User: What surface of the bacterial divalent-cation tolerance protein CutA does this 94-residue minibinder cover?

Target: MMKIALTNLPPEDGERIARLLVEEHLVACVNLYPIKSFYFWQGELQFDSEVTLMMKVSTAGVARLKNRILELHPYELPEFLVLDVDNEASLREYIDFVQAETHL

Starting binder: NNKEEIKKIIKELEEEKAPIQAVIKKLGDQIYYFEELLMEKKEELREAGNDSEEIKEIIKEIEEKLEELEAEIQVYDNAAQKLIFKIKRLRPKL

The two are predicted to dock like this:
């Protein structure tokens, strides 16, 4: 089975971190999306340019991926969210690909 | 001096983290194995027209094992996370 994981990064870190995650076999694929973010931090409204990493990972690999993201991420409190994937409705061959690429 | 002491503390934290991450890897390998088996048994059930109580019971047992493994990996994941944050707070002091 697989999951989708999301994190947001400063734009200058996105490709570097994405490359490392794929090279280390922590993810099978990473999509990078340029975004604008609004959020409150220490009582003040922020407006930032970031990049979202959408990461395809096996369920078995989520814990290792989270730990590695925490090590690499420049923020003290990084965003790391995990989304379920409907394995019954999804393409089985793609799920198998994700599991094989992240099982090393 | 303070920097050498900080380097020593980081090294000790890294050494404490390594066996925890090794356990996380081993639990991950077990989750991978049982998830592959689960997918195989679900396909066998579909081929049997969803009409095999024996296969359904096997699926239930695999799902219970996966719940145990996922609960166990969370314990080690939380422990590793605490060590990662401790190291992360110390590095800028170098």
């Amino acid at each position: 089975m697989m999951k989708i994981a999301l994190t947001n990064l400063p734009p200058e870190d996105g490709e570097r971190i994405a490359r490392l995650l794929v090279e280390e076999h922590l993810v099978a694929c990473v999509n990078l999306y340029p975004i604008k973010s609004f959020y409150f931090w220490q009582g003040e409204l922020q407006f930032d340019s970031e990049v979202t990493l959408m990461m395809k990972v096996s369920t078995a690999g989520v814990a290792r991926l989270k730990n590695r993201i925490l090590e690499l991420h420049p923020y003290e409190l990084p965003e790391f969210l995990v989304l379920d994937v409907d394995n019954e409705a999804s393409l089985r061959e793609y799920i198998d690909f994700v599991q094989a690429e992240t099982h090393l | 001096n303070n920097k050498e002491e900080i380097k020593k503390i980081i090294k000790e934290l890294e050494e404490e983290k390594a066996p925890i991450q090794a356990v996380i890897k081993k639990l991950g390998d077990q989750i991978y194995y049982f998830e592959e088996l689960l997918m195989e048994k679900k396909e066998e059930l579909r081929e049997a027209g969803n009409d095999s109580e024996e296969i359904k019971e096997i699926i239930k047992e695999i799902e219970e094992k996966l719940e145990e493994l996922e609960a166990e990996i969370q314990v080690y994941d939380n422990a590793a996370q605490k060590l990662i944050f401790k190291i992360k707070r110390l590095r800028p002091k170098l």

Model: It covers a mostly helical face, around target T59 to E71 and R92 to Q99, plus loop residues such as M1 and H103. Binder helix 1 lies against target A60, R64, R92 and Q99, and helix 2 against A63, K66, N67 and L70. All structures and binding outcomes here are computed, not measured.

User: The first trial makes I84→A and F85→A in helix 2. Both residues rest on target L70, and I84 also meets N67 and E71. What happens?

Model: Predicted binding is greatly reduced, and no reliable bound arrangement emerges. Trimming both side chains probably removes the hydrophobic cover over target L70. The start remains the incumbent, the best design so far, on which each trial builds.

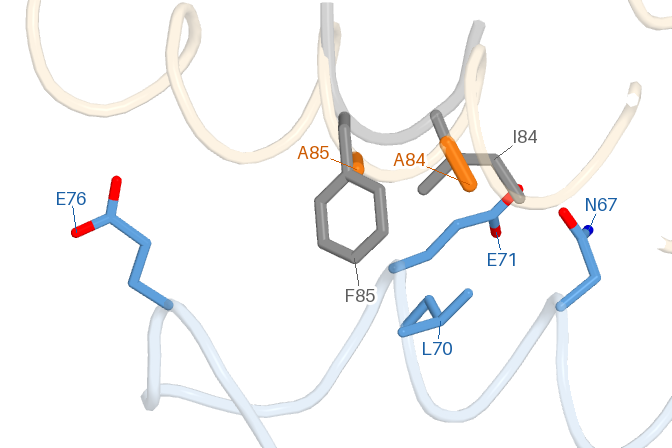
Binder I84→A and F85→A appear near target N67, L70 and E71, with old side chains gray, new ones orange and target residues blue. In every panel, a dashed line is a polar contact in that particular model; a bond that most other predictions lack is treated as absent in the text.

User: What about E35→D and Q81→D? In helix 1, E35 touches target M1 and T59 and hydrogen-bonds to the M1 backbone. In helix 2, Q81 hydrogen-bonds to target K66 and touches L70.

Model: Predicted binding is improved, and both mutations are kept. D35 holds target M1 but loses T59. D81 still touches target L70 and forms a salt bridge with K66, while it and binder D77 gain hydrogen bonds to target N67. The new charge pair may explain the gain, though neither mutation is tested alone.

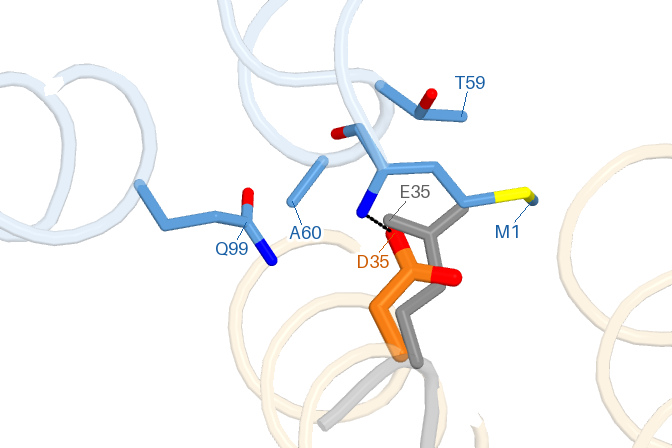
Binder E35→D is shown with target M1 and T59.

User: Next come G28→I, D29→T and M39→K in helix 1. G28 grazes target A60, D29 grazes H103, and M39 lies against R92.

Model: The set is computed to be strongly unfavorable. The binder has no dependable placement, so contacts offer no explanation. Isoleucine may crowd target A60, or lysine may repel R92.

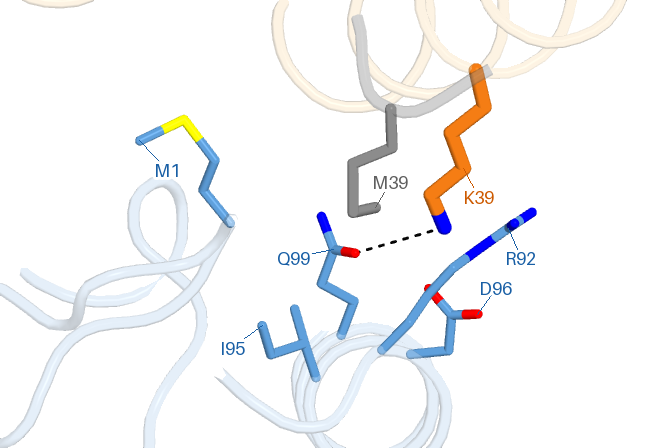
Binder M39→K is shown near target R92, I95 and D96.

User: And K25→Q, D35→E and A80→L? K25 lies against the similarly charged target R64, D35 holds M1, and A80, in helix 2, brushes N67.

Model: Predicted binding is reduced. Q25 hydrogen-bonds to the target L104 backbone, E35 adds T59, and L80 meets N67. Binder R89 pairs with target E76, but binder D77 loses target A63 and N67, suggesting a shift that costs more than it gains.

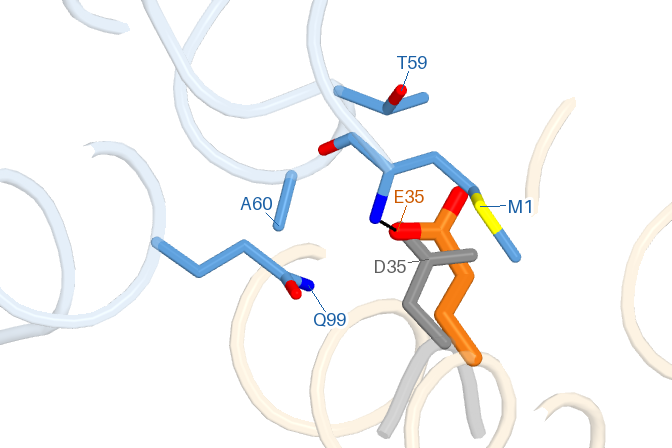
Binder D35→E appears beside target M1 and T59.

User: What of Y32→N and D77→E? Y32 rests on target Q99 and H103, while D77 touches A63, pairs with K66 and hydrogen-bonds to N67.

Model: Together they are predicted to be very harmful, leaving no convincing complex. Losing the aromatic ring's packing is a plausible cause, but the longer acid could contribute.

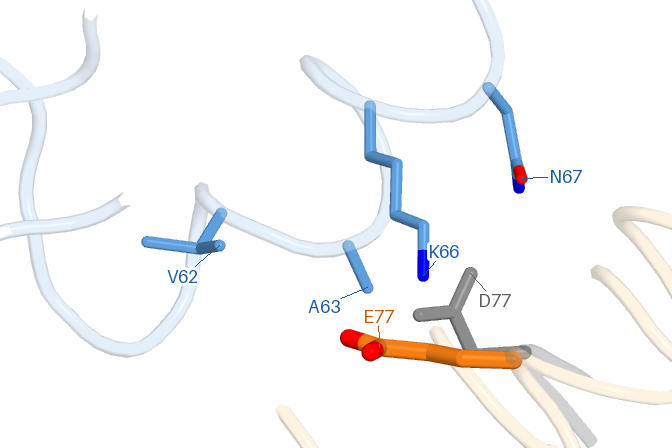
Binder D77→E is drawn with target A63, K66 and N67.

User: How about I24→Q, G28→F and K88→S? I24 skims target A63, R64 and N67, and G28 skims A60. K88, in helix 2, touches target E76 and hydrogen-bonds to the backbone of L70, H73 and Y75.

Model: Predicted binding is sharply reduced, and the binder's position becomes uncertain. Phenylalanine may not fit, and serine is probably too short to reach those backbone carbonyls.

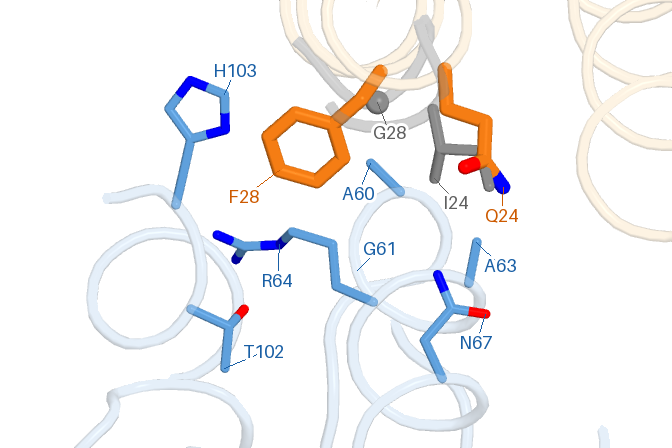
Binder G28→F and I24→Q appear near target A60, A63, R64 and N67.

User: And G28→D with E36→Y? G28 sits by target A60, and E36, also in helix 1, hydrogen-bonds to Q99 close to the acidic D96.

Model: This pair is computed to be highly unfavorable. D28 forms a salt bridge with target R64, while Y36 finds no lasting partner. Burying a charge in a tight space may cost more than the bridge repays, and the lost hydrogen bond may also matter.

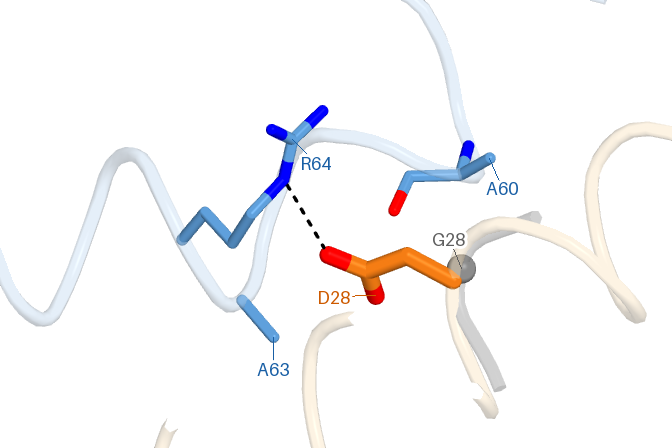
Binder G28→D is shown with target A60, A63 and R64.

User: What about E36→R and E43→D? E36 again bonds to target Q99 beside D96, and E43, further along helix 1, pairs with R92.

Model: They are predicted to be helpful and join the incumbent. R36 keeps the target Q99 bond and forms a salt bridge with D96, despite the nearby positive R92. D43 retains its bridge. Turning repulsion into attraction at target D96 is the likeliest reason.

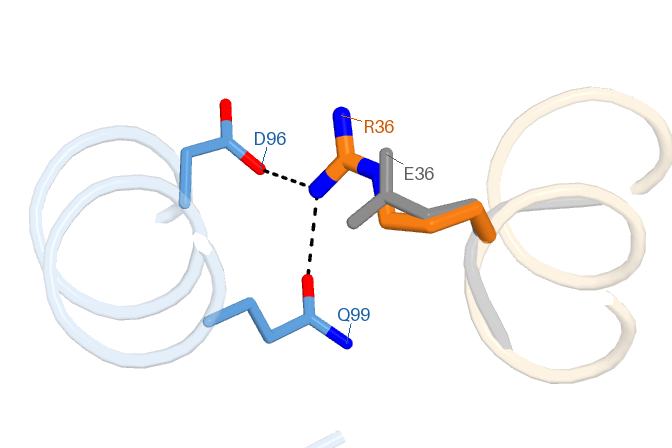
Binder E36→R appears with target D96 and Q99.

User: Next are D35→S and F85→W. D35 holds target M1, and F85 lies on L70 and P78.

Model: Predicted binding is reduced. S35 loses the backbone bond and only brushes target M1 and Q99, while W85 leaves L70 to lie on E76 and P78. Either loss could be responsible.

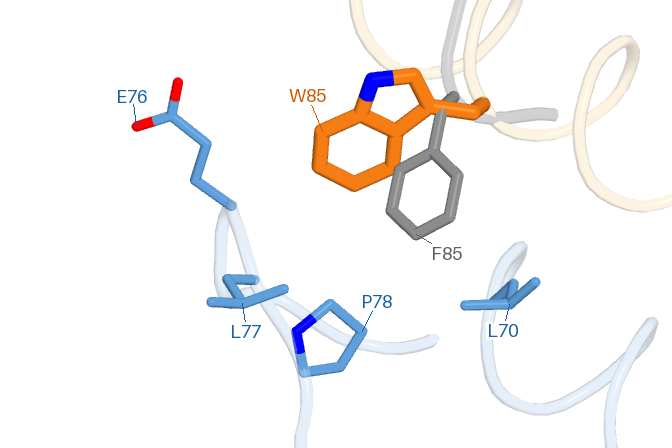
Binder F85→W is drawn near target L70, E76 and P78.

User: And Y32→F, D35→E and R36→E? Y32 covers target Q99 and H103, D35 bonds to M1, and R36 engages D96 and Q99.

Model: The combination is computed to be unfavorable. F32 preserves the ring's contacts, but E35 touches target M1 without the hydrogen bond, and E36 has no stable contact. Returning an acid to the vicinity of target D96 probably contributes.

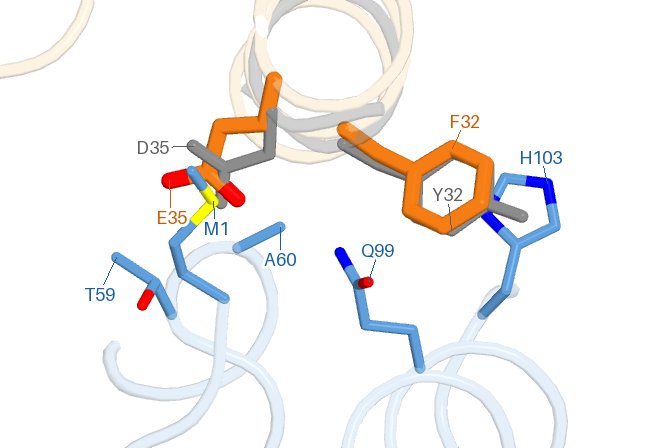
Binder D35→E and Y32→F appear with target M1, Q99 and H103.

User: What if D35→F and R36→K replace the residues bonded to target M1, D96 and Q99?

Model: That is predicted to be harmful. F35 lies against target M1 and T59 without a hydrogen bond, and K36 makes no persistent contact. Positive charge alone may not replace arginine's reach and branched hydrogen-bonding group.

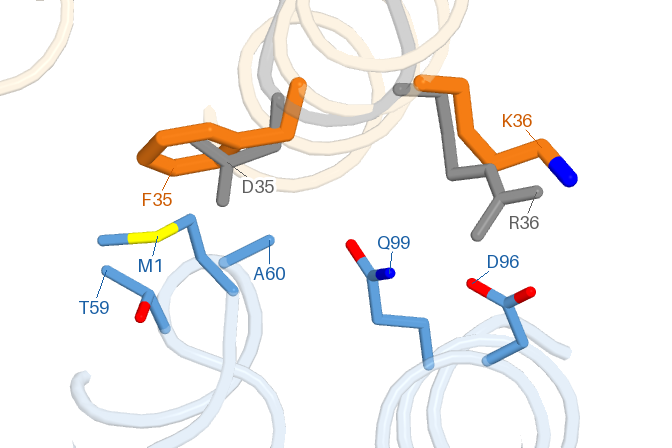
Binder D35→F and R36→K are shown near target M1, T59, D96 and Q99.

User: How do D43→T, D81→S and K88→L fare? D43 pairs with target R92, D81 engages K66 and N67, and K88 bonds to the backbone of L70, H73 and Y75.

Model: Predicted binding is greatly reduced. T43 hydrogen-bonds to target R92, but S81 and L88 scarcely reach the target. Binder K25 also loses target R64, and binder D77 loses its N67 bond while settling against K66. Removing several charged anchors at once probably loosens the interface.

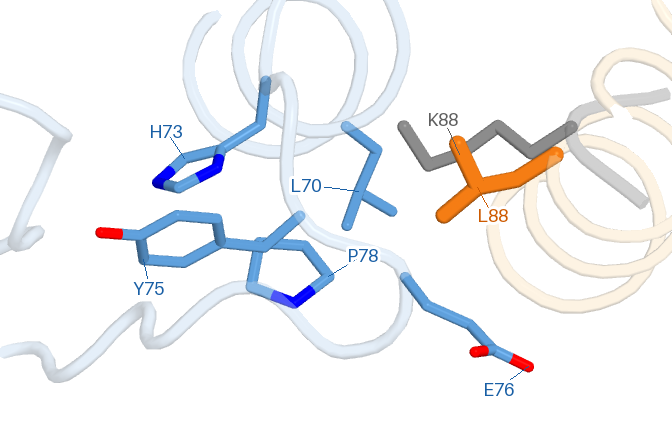
Binder K88→L appears near target L70, H73 and Y75.

User: And G28→A, D35→E and E53→P? G28 grazes target A60, D35 holds M1, and E53, in helix 2, has no regular target contact.

Model: Predicted binding is essentially unchanged, so the incumbent stays. A28 still grazes target A60, E35 keeps M1 and adds T59, and P53 stays out of contact. Position 28 seems to accept a small side chain, and position 35 either acid.

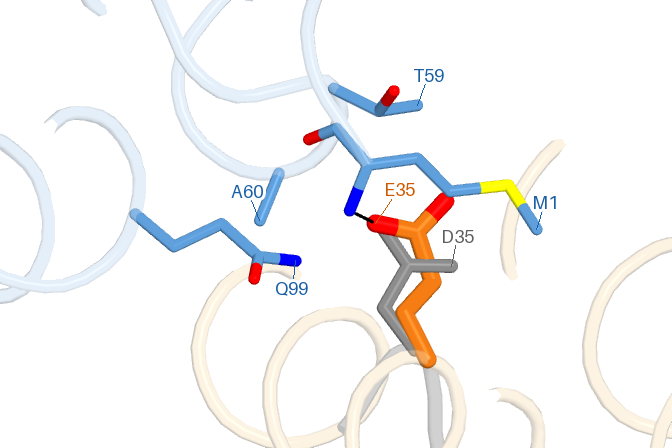
Binder D35→E is drawn with target M1, T59 and A60.

User: What about Y32→V and D35→N, where Y32 meets target Q99 and H103 and D35 bonds to M1?

Model: These are predicted to be very harmful, with no trustworthy docking. Valine probably cannot replace the broad ring, although neutralizing the acid may also matter.

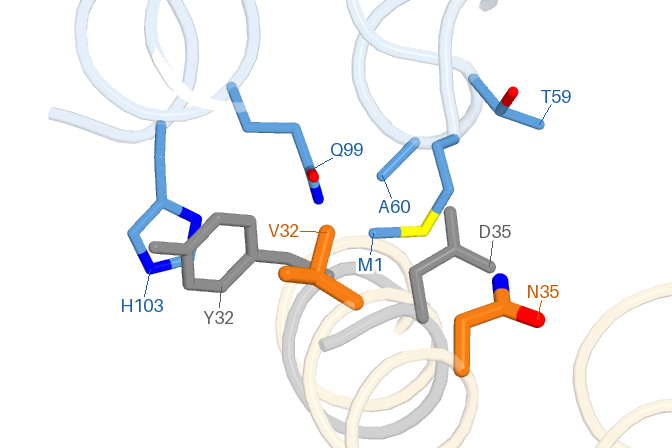
Binder Y32→V and D35→N appear beside target M1, Q99 and H103.

User: And E70→F with D77→S in helix 2? E70 just reaches target T59, while D77 contacts A63, K66 and N67.

Model: The pair is computed to be favorable and is carried forward. F70 settles against target T59. S77 hydrogen-bonds to target K66, giving up the salt bridge and its other contacts, and binder K42 loses a bridge to target E88. The new aromatic packing may outweigh those losses.

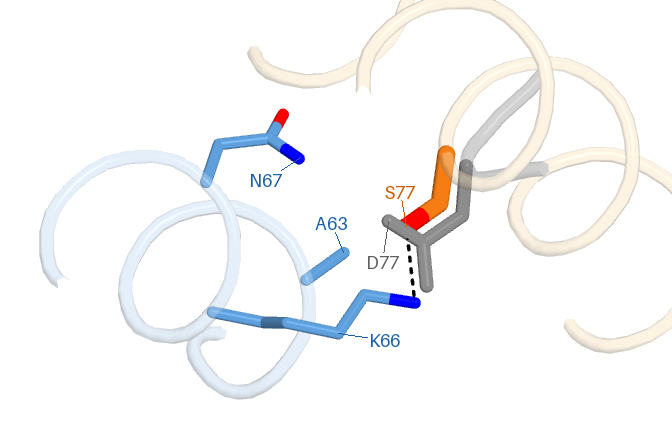
Binder D77→S is shown with target A63, K66 and N67.

User: What follows from Y32→V and M39→G? Y32 lies on target Q99 and H103, and M39 on R92.

Model: Predicted binding is severely reduced. V32 keeps only target H103, G39 loses contact, and binder R36 lets go of target D96 and Q99, although binder F70 gains M1. The larger side chains probably help seat helix 1.

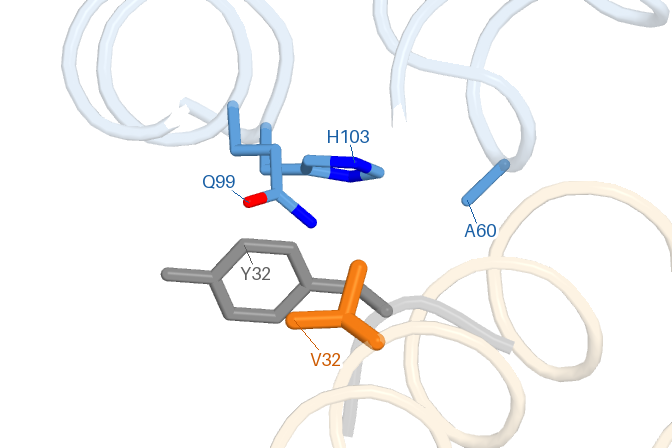
Binder Y32→V is drawn near target Q99 and H103.

User: How about N1→G, I24→V and G28→S? N1, in a loop, has no stable target contact, I24 now rests on target A63, and G28 grazes A60.

Model: Predicted binding is improved, making this the incumbent. G1 stays free, V24 keeps target A63, and S28 hydrogen-bonds to the A60 backbone. Binder S77 gains bonds to target N67, and binder N78 to K66. A small hydroxyl-bearing residue beside a trimmed neighbor may allow a closer fit, though no mutation is isolated.

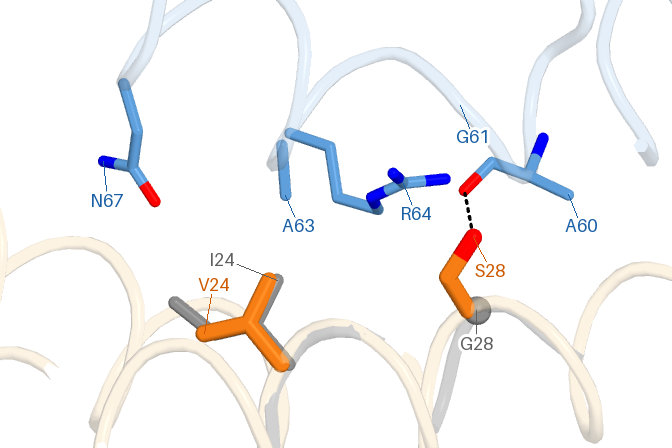
Binder I24→V and G28→S appear with target A60, A63 and N67.

User: Which design is best overall, and what does this target want?

Model: That last incumbent is best, with predicted binding greatly improved over the start. It carries N1→G, I24→V, G28→S, E35→D, E36→R, E43→D, E70→F, D77→S and Q81→D.

Final binder: GNKEEIKKIIKELEEEKAPIQAVVKKLSDQIYYFDRLLMEKKDELREAGNDSEEIKEIIKEIEEKLEELFAEIQVYSNAADKLIFKIKRLRPKL

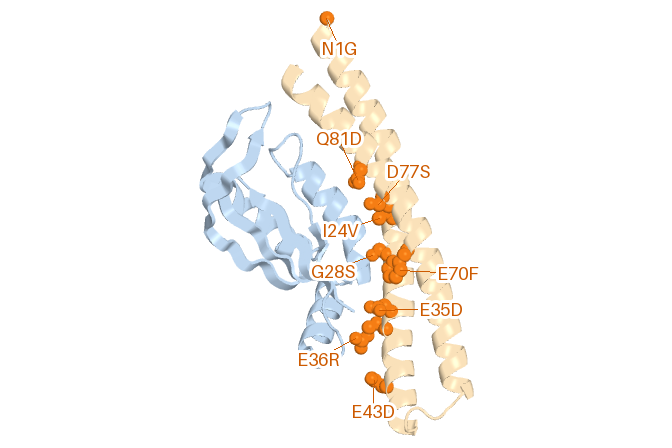
The final complex shows the target in pale blue and the binder in pale orange, with side chains that differ from the start as orange spheres.

Because every trial combines mutations, individual preferences are inferences. On binder helix 1, the predictions favor a small residue such as serine at 28 against target A60, an aromatic ring at 32 over Q99 and H103, and an acid at 35 for the M1 backbone. They also favor arginine at 36 for target D96, with methionine at 39 and an acid at 43 for R92.

On helix 2, they favor phenylalanine at 70 against target T59, serine at 77 and aspartate at 81 for K66 and N67, isoleucine at 84 and phenylalanine at 85 over L70, and lysine at 88 for the adjacent target backbone.

They disfavor bulk or an acid at binder position 28, losing the ring at 32 or the acid at 35, replacing arginine at 36, shrinking 84 and 85 together, and removing the charge at 88.